The target was an N-acetyltransferase domain-containing protein from Endozoicomonas.

Target sequence: MSSPIVHKTQIRKAREIDIRPLIELCKESLLSSYGELVEAEQLHPWSEGGDIEKYVRGIWPQMLVAVAGPDLVGMLALQGNHIDIVWVSQTMRQQGIGQMLMDNAEEEVAQLCESIEVECLGPDIKTIQFYEDRGYVRKREYVDNISGVEKIVMSRTFESV

Starting binder: NVADKLEIVYGLFMYQVRIARRESSDKDERKAFLKEFMRAFVERLEKLEEKRPLPPKVASLLIKLINALYDAYAAGADDEEIRRVYQAFVQ

Backbone model:
């Protein structure tokens, strides 16, 4: 007789103790995101400033994390109303964790801002669809001069009063 | 809550710092860009109060924070020093 062990996933603010797990998640995100676009290092927030550790140590107070039991399984980084990164561990995909992270981020940003935005890579059809399904629309498209990759700025406007 | 609003303001400012660095290598141009952002932020905050009033103490605190962040930036503070200015407001 056995039952699967099920850990409830919770979204919370990052804590200092999360820094090392966050570094590992960012590494996972880099390998997965850059497998198709190796020369687009400028497309992740840490590629402009050096390494992943420096990025995480600088931004962790502005991150949300998804936690399943003892495991940190997802992250979302905000700078005001701009989403820097959303990533869910490959082993925890398709369990609505990305949606939970987004719900929390959108609720927080709506407290002071009329909209929330993110930049997507033009070729990343799957990610673009993810945001479109949440009510984001394409606002602007451009080609990044350094990387040569098309980028799409997507934005969701919250209900106006 | 107030802490969430302070975090949003800090993030908005730091995102604009990132944009300013990307668009210009001239320190005076960066300062002018950020100062215009701050002016626009205050204006938007006043419009928000018309639709969804903020308690006066909260609005004042947000304005004090963004001014302190700009003052640190203009004085040559690095990102860690600016973050410590923000952290002082949340504590």
């Amino acid at each position: 007789m056995s039952s699967p062990i099920v850990h409830k996933t919770q979204i919370r603010k990052a804590r200092e103790i999360d820094i090392r797990p966050l570094i590992e998640l960012c590494k996972e995100s880099l390998l997965s995101s850059y497998g198709e676009l190796v020369e687009a290092e400028q497309l992740h927030p840490w590629s402009e400033g050096g390494d992943i550790e420096k990025y995480v140590r600088g931004i962790w107070p502005q991150m949300l994390v998804a936690v399943a039991g003892p495991d940190l399984v997802g992250m979302l980084a905000l700078q005001g109303n701009h989403i820097d990164i959303v990533w869910v561990s490959q082993t925890m995909r398709q369990q609505g964790i990305g949606q939970m992270l987004m719900d929390n981020a959108e609720e927080e940003v709506a407290q002071l801002c009329e909209s929330i935005e993110v930049e997507c890579l033009g070729p990343d059809i799957k990610t673009i669809q993810f945001y479109e399904d949440r009510g984001y629309v394409r606002k602007r498209e451009y080609v990044d001069n350094i990387s040569g990759v098309e980028k799409i700025v997507m934005s969701r406007t919250f209900e106006s009063v | 809550n107030v802490a969430d609003k302070l975090e949003i303001v800090y993030g908005l400012f730091m995102y604009q710092v990132r944009i300013a660095r990307r668009e210009s290598s001239d320190k005076d141009e960066r300062k002018a860009f950020l100062k215009e952002f701050m002016r626009a932020f205050v204006e938007r905050l006043e419009k928000l109060e018309e639709k969804r009033p903020l308690p006066p103490k909260v609005a004042s605190l947000l304005i004090k924070l963004i001014n302190a962040l700009y003052d640190a930036y203009a004085a040559g503070a690095d990102d860690e020093e600016i973050r410590r200015v923000y952290q002082a407001f949340v504590q």

All structures and binding effects described here were computed, and however reasonable they look, none was measured.

The first mutant changed the binder's leucine 45 to valine, in helix 2, and predicted binding was essentially unchanged. Leu45 had only grazed the target's Leu112, and the shorter valine made no lasting contact, so little seemed to depend on that touch. The starting design remained the template.

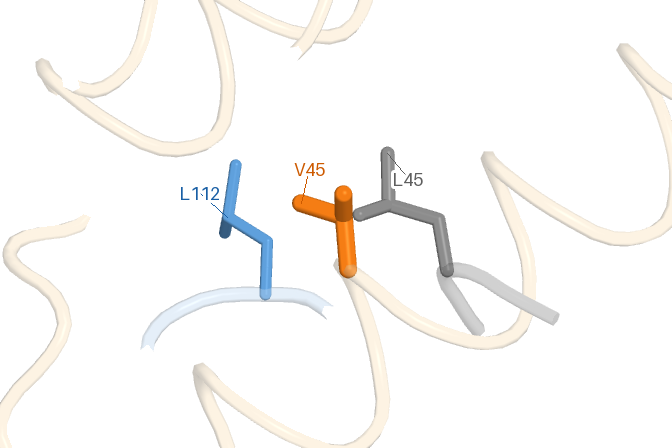
Leucine 45 to valine beside the target's Leu112, with the old side chain in gray, the new one in orange and the target in blue. Here and below, any dashes link polar atoms that lie close in one sampled model; the description keeps to bonds found in a majority of the models.

Changing aspartate 4 to glutamate, in helix 1, made predicted affinity fall sharply. Asp4 had formed a salt bridge with the target's Lys13, hydrogen-bonded to its Gln111, and rested against both Gln111 and the like-charged Glu108. The mutant could not be placed reliably on the target. With the charge preserved, the extra methylene may have left the carboxylate poorly positioned between an attractive neighbor and a repulsive one.

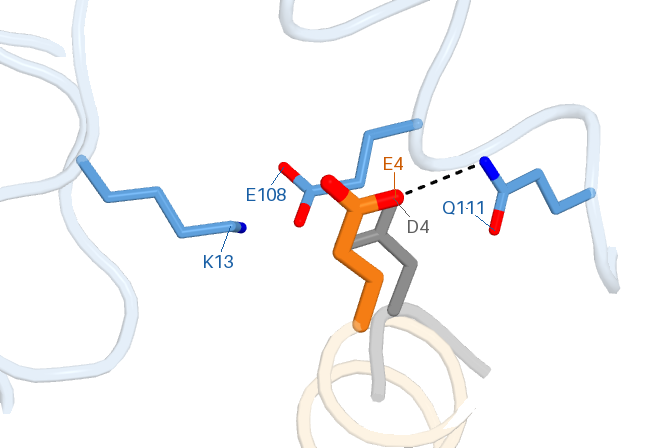
Aspartate 4 to glutamate, with the target's Lys13, Glu108 and Gln111.

With lysine 31 changed to arginine, in helix 2, the mutant came out far behind in the prediction. Neither side chain held a contact with the target, yet the binder shifted and its Asp4 lost the hydrogen bond to the target's Gln111. The contacts did not explain how so mild a substitution caused this.

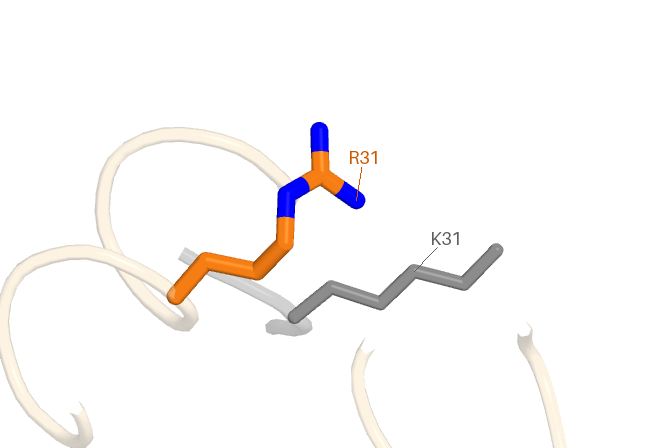
Lysine 31 to arginine, with no target residue near enough to draw.

The next mutant combined arginine 18 to glutamine, in helix 1, with leucine 62 to phenylalanine, in helix 3. Predicted binding was much weaker, and no dependable binding position emerged. Arg18 had formed a salt bridge with Asp84 on a target strand, which neutral glutamine could not reproduce. Leu62 had lain against the target's Leu112, where a rigid ring might fit less well. Either substitution could have been responsible.

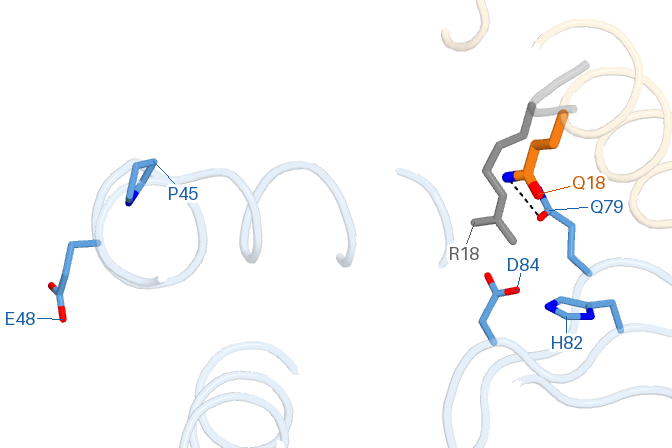
Arginine 18 to glutamine, with the target's Pro45, Glu48, Gln79, His82 and Asp84.

Isoleucine 8 to alanine, in helix 1, was predicted to impair binding severely. Ile8 had nestled against Glu108, Val109 and Leu112 on a target helix, and the mutant's placement became uncertain. A lone methyl group was probably too small to cover this largely nonpolar patch.

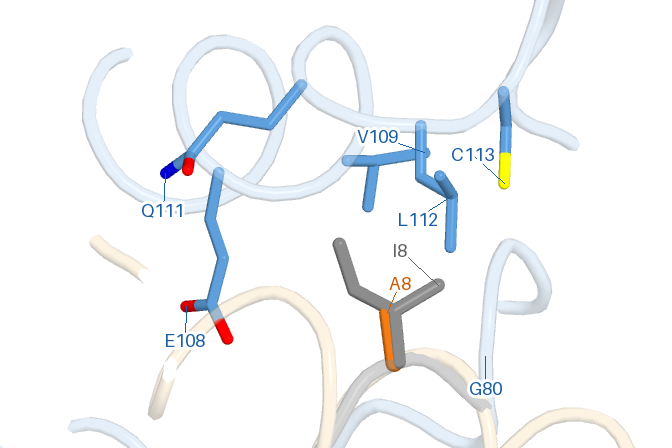
Isoleucine 8 to alanine, laid onto the earlier design's pose, with the target's Gly80, Glu108, Val109, Gln111, Leu112 and Cys113.

Predicted affinity rose when leucine 12 was changed to glycine, also in helix 1. Leu12 had pressed against the target's Gly80, whereas glycine only brushed Gln79 and Gly80. Elsewhere, the binder's Arg22 gained a salt bridge with the target's Glu48, and Ile8 lost touch with the target's Glu108. Glycine usually destabilizes a helix, but removing bulk here may have let helix 1 settle more comfortably against the target. This mutant became the template.

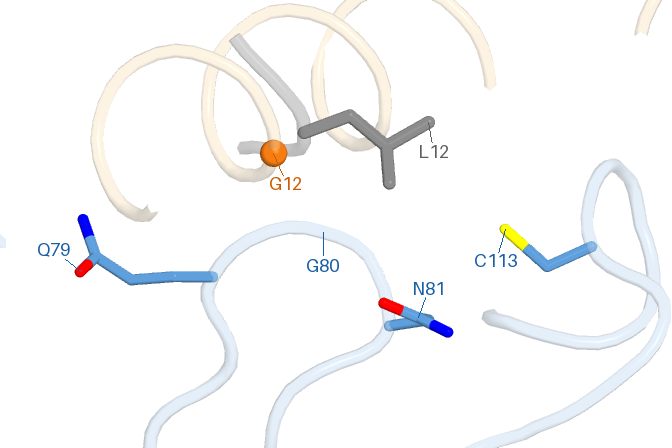
Leucine 12 to glycine, with the target's Gln79, Gly80, Asn81 and Cys113.

Glutamate 7 to aspartate, in helix 1, left predicted affinity about level, and the template was kept. Both acids formed a salt bridge with the target's Lys13 and sat near its like-charged Glu108, while a simple contact with its Gln62 became a hydrogen bond. The binder's Ile8 regained the target's Glu108, and Lys5 took over from Asp4 in leaning on the target's Gln111. These small exchanges apparently balanced out.

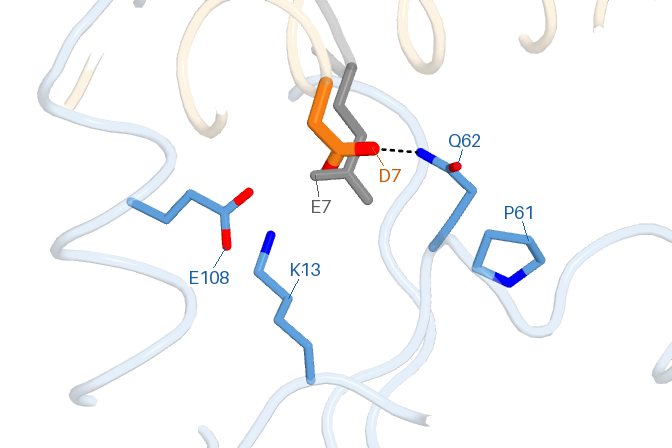
Glutamate 7 to aspartate, with the target's Lys13, Pro61, Gln62 and Glu108.

A mutant changing proline 53 to arginine, in a binder loop, came out ahead in the prediction. Proline had made no persistent contact, but the long arginine reached Val161 at the target's C terminus. The binder's Leu54 also met the target's Leu112, and Ile8 recovered its contact with the target's Glu108. In exchange, Asp4 let go of the target's Gln111 and Arg22 of its Glu48. The benefit may have come from the added reach or from freeing the loop of proline's constraint. Arg53 joined Gly12 in the template.

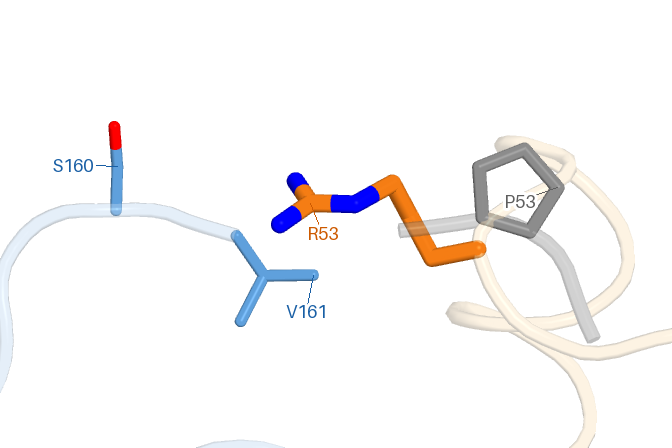
Proline 53 to arginine, with the old binder laid onto the new pose, beside the target's Ser160 and Val161.

Arginine 18 to leucine, together with arginine 53 to glutamine, was predicted to impair binding greatly and left no trustworthy placement. In the template, Arg18 had paired with the target's Asp84 and hydrogen-bonded to its Gln79, and a leucine side chain could do neither. Arg53 had supplied the contact with the target's Val161. Both mutants that replaced Arg18 fared badly, which suggested that its charge mattered, but each carried another substitution.

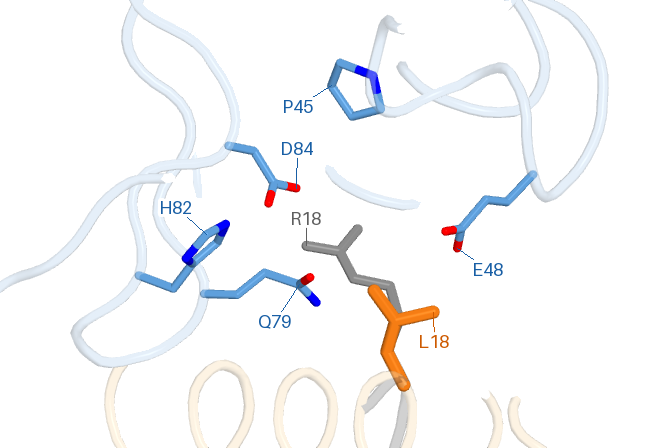
Arginine 18 to leucine, laid onto the earlier design's pose, with the target's Pro45, Glu48, Gln79, His82 and Asp84.

Predicted binding was weaker after changing glycine 11 to alanine, in helix 1. Gly11 had just skimmed the target's Gln62, Gln79 and Gly80, and the added methyl bore directly on both glutamines. Meanwhile the binder's Tyr10 lost contact with the target's Gln62, and Arg18 lost its hydrogen bond to the target's Gln79. Even a small side chain seemed to act as a wedge where the helix ran this close.

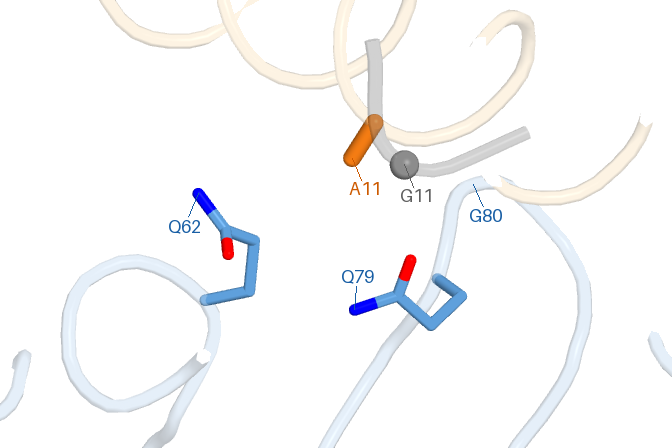
Glycine 11 to alanine, with the target's Gln62, Gln79 and Gly80.

Valine 90 to alanine, in helix 4, made no appreciable difference to predicted binding. Neither residue engaged the target, consistent with a position outside the interface, and the template retained valine.

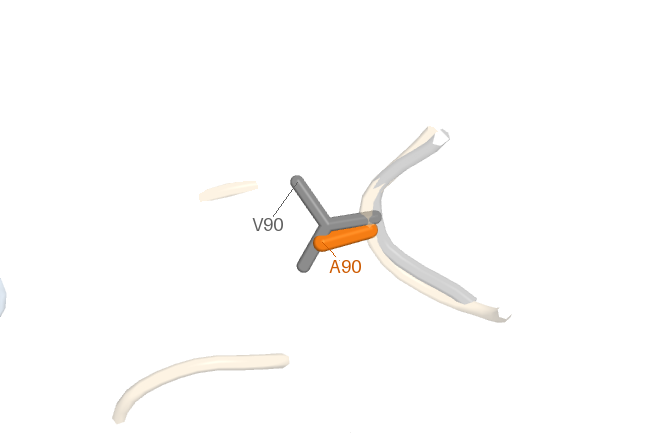
Valine 90 to alanine, with no target residue within drawing range.

Glutamate 7 to leucine and isoleucine 8 to methionine, made together in helix 1, gave stronger predicted binding. Leu7 gave up the salt bridge with the target's Lys13, but also removed a negative charge near its Glu108 and settled against its Pro61 and Gln62. Met8 kept isoleucine's contacts with the target's Gly80, Glu108 and Leu112 and added Val109. The binder's Tyr10 parted from the target's Gln62, and Arg18 lost its hydrogen bond to the target's Gln79. Better nonpolar coverage and less repulsion plausibly outweighed these losses, though neither substitution could be credited alone. Both entered the template.

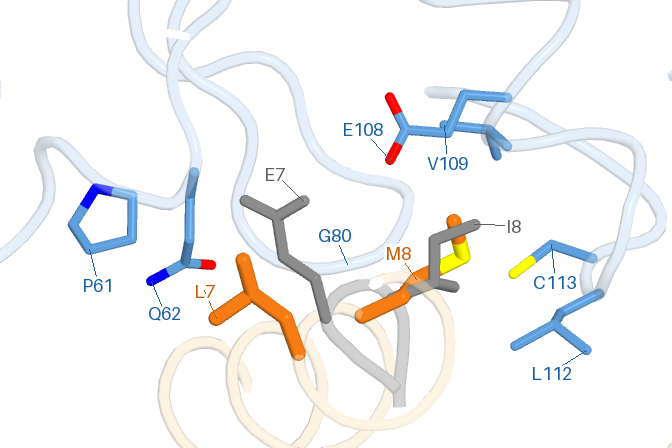
Glutamate 7 to leucine and isoleucine 8 to methionine, with the target's Pro61, Gln62, Gly80, Glu108, Val109, Leu112 and Cys113.

Predicted affinity fell steeply with tyrosine 15 to glutamate, in helix 1. Tyr15 had lain across the target's Gln79 and His82 and hydrogen-bonded to the histidine. Glutamate still touched His82, but lost the rest and brought a negative charge near the target's Asp84. The binder's Arg18 lost its salt bridge to that aspartate, while Asp4 moved against the target's Lys13. Loss of the ring, perhaps compounded by repulsion, was a likely cause.

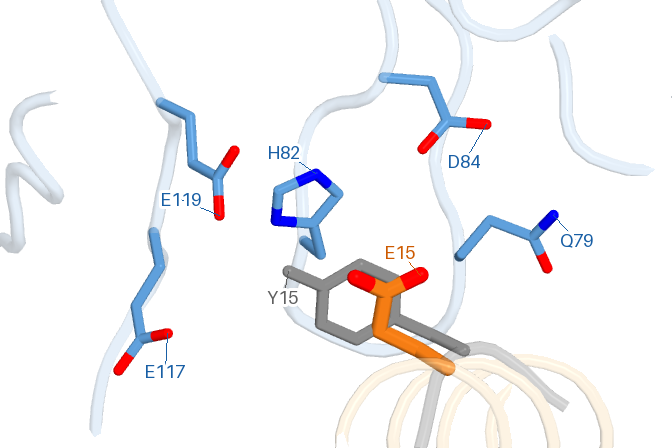
Tyrosine 15 to glutamate, with the target's Gln79, His82, Asp84, Glu117 and Glu119.

Pairing glycine 11 to histidine with leucine 48 to tryptophan, in helices 1 and 2 respectively, put the mutant far behind in the prediction. His11 pressed on the target's Ile59, Gln62 and Gln79, where glycine had made only glancing contact. Trp48 extended leucine's contact with the target's Leu112 to Gln111 and Cys113, so both residues touched more of the target without any net benefit. Crowding at position 11 would agree with the alanine result, but the tryptophan's share was unknown.

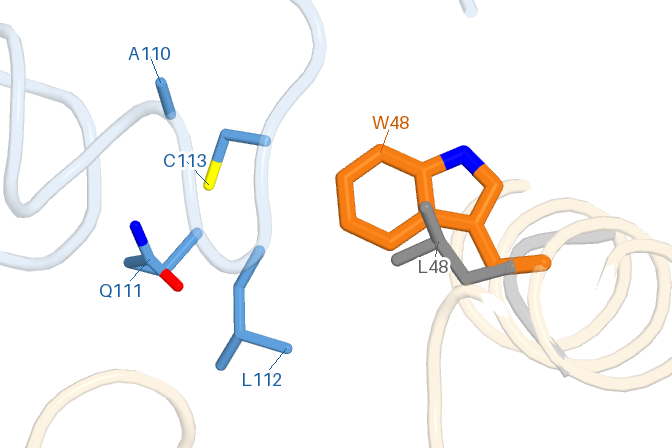
Leucine 48 to tryptophan, with the target's Ala110, Gln111, Leu112 and Cys113.

Tyrosine 15 to glutamine, combined with phenylalanine 41 to tryptophan in helix 2, made predicted binding far weaker. Gln15 still touched and hydrogen-bonded to the target's His82 but no longer reached its Gln79, and the binder's Arg18 again lost the target's Asp84. Trp41 lay against the target's Cys113 instead of Leu112, which phenylalanine had covered. The effects could not be separated, although both replacements of Tyr15 were consistent with its ring helping to hold this stretch of helix in place.

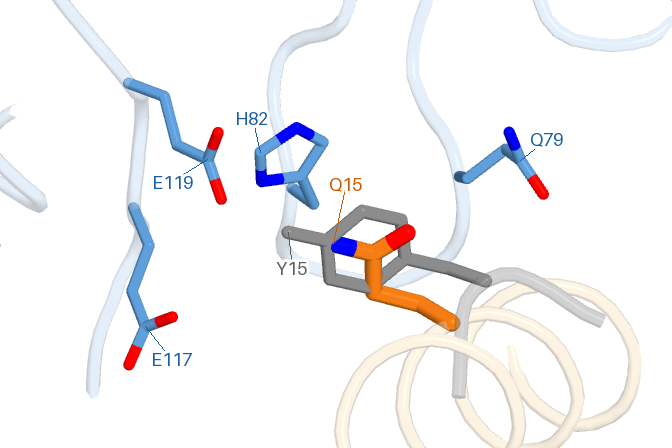
Tyrosine 15 to glutamine, with the target's Gln79, His82, Glu117 and Glu119.

The best design overall therefore carried leucine 12 to glycine, proline 53 to arginine, glutamate 7 to leucine and isoleucine 8 to methionine. Its predicted binding was much stronger than that of the starting design, and its interface was modelled with confidence.

Final binder: NVADKLLMVYGGFMYQVRIARRESSDKDERKAFLKEFMRAFVERLEKLEEKRRLPPKVASLLIKLINALYDAYAAGADDEEIRRVYQAFVQ

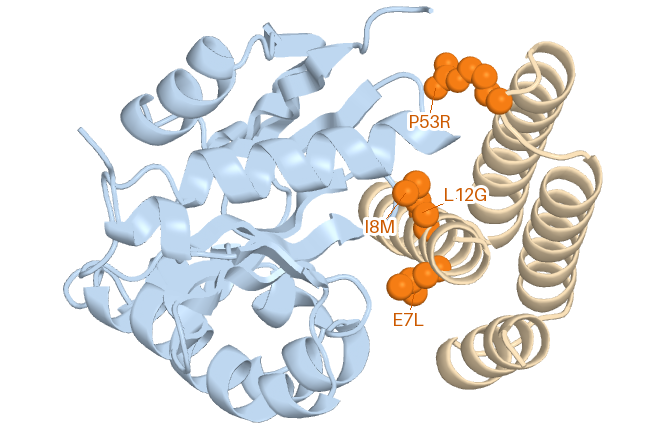
The whole final complex, with the target in pale blue, the binder in pale orange and the side chains that differ from the start as orange spheres.

The predictions favored a binder that surrounded the target's Leu112 with nonpolar side chains, supplied by Met8, Phe41, Leu48, Leu54 and Leu62. Position 8 needed substantial hydrophobic bulk, and methionine there worked well alongside Leu7 on the target's Pro61 and Gln62. Where helix 1 passed the target's Gln79 and Gly80, glycine was preferred at positions 11 and 12, followed by tyrosine at 15 to cover and hydrogen-bond to the target's His82. In the loop, arginine was favored over proline at 53, near the target's Val161.

The favored design also matched charges around this core, pairing the binder's short Asp4 with the target's Lys13, Arg18 with Asp84, Arg22 with Glu119 and Arg44 with Glu114, although Arg22 and Arg44 were never varied. The predictions argued against lengthening Asp4, shrinking position 8, adding bulk at 11, trading away the ring at 15 and, for unexplained reasons, placing arginine at 31. Removing Arg18 or putting larger aromatics at 41, 48 or 62 also looked unfavorable, though these were tried only alongside other substitutions.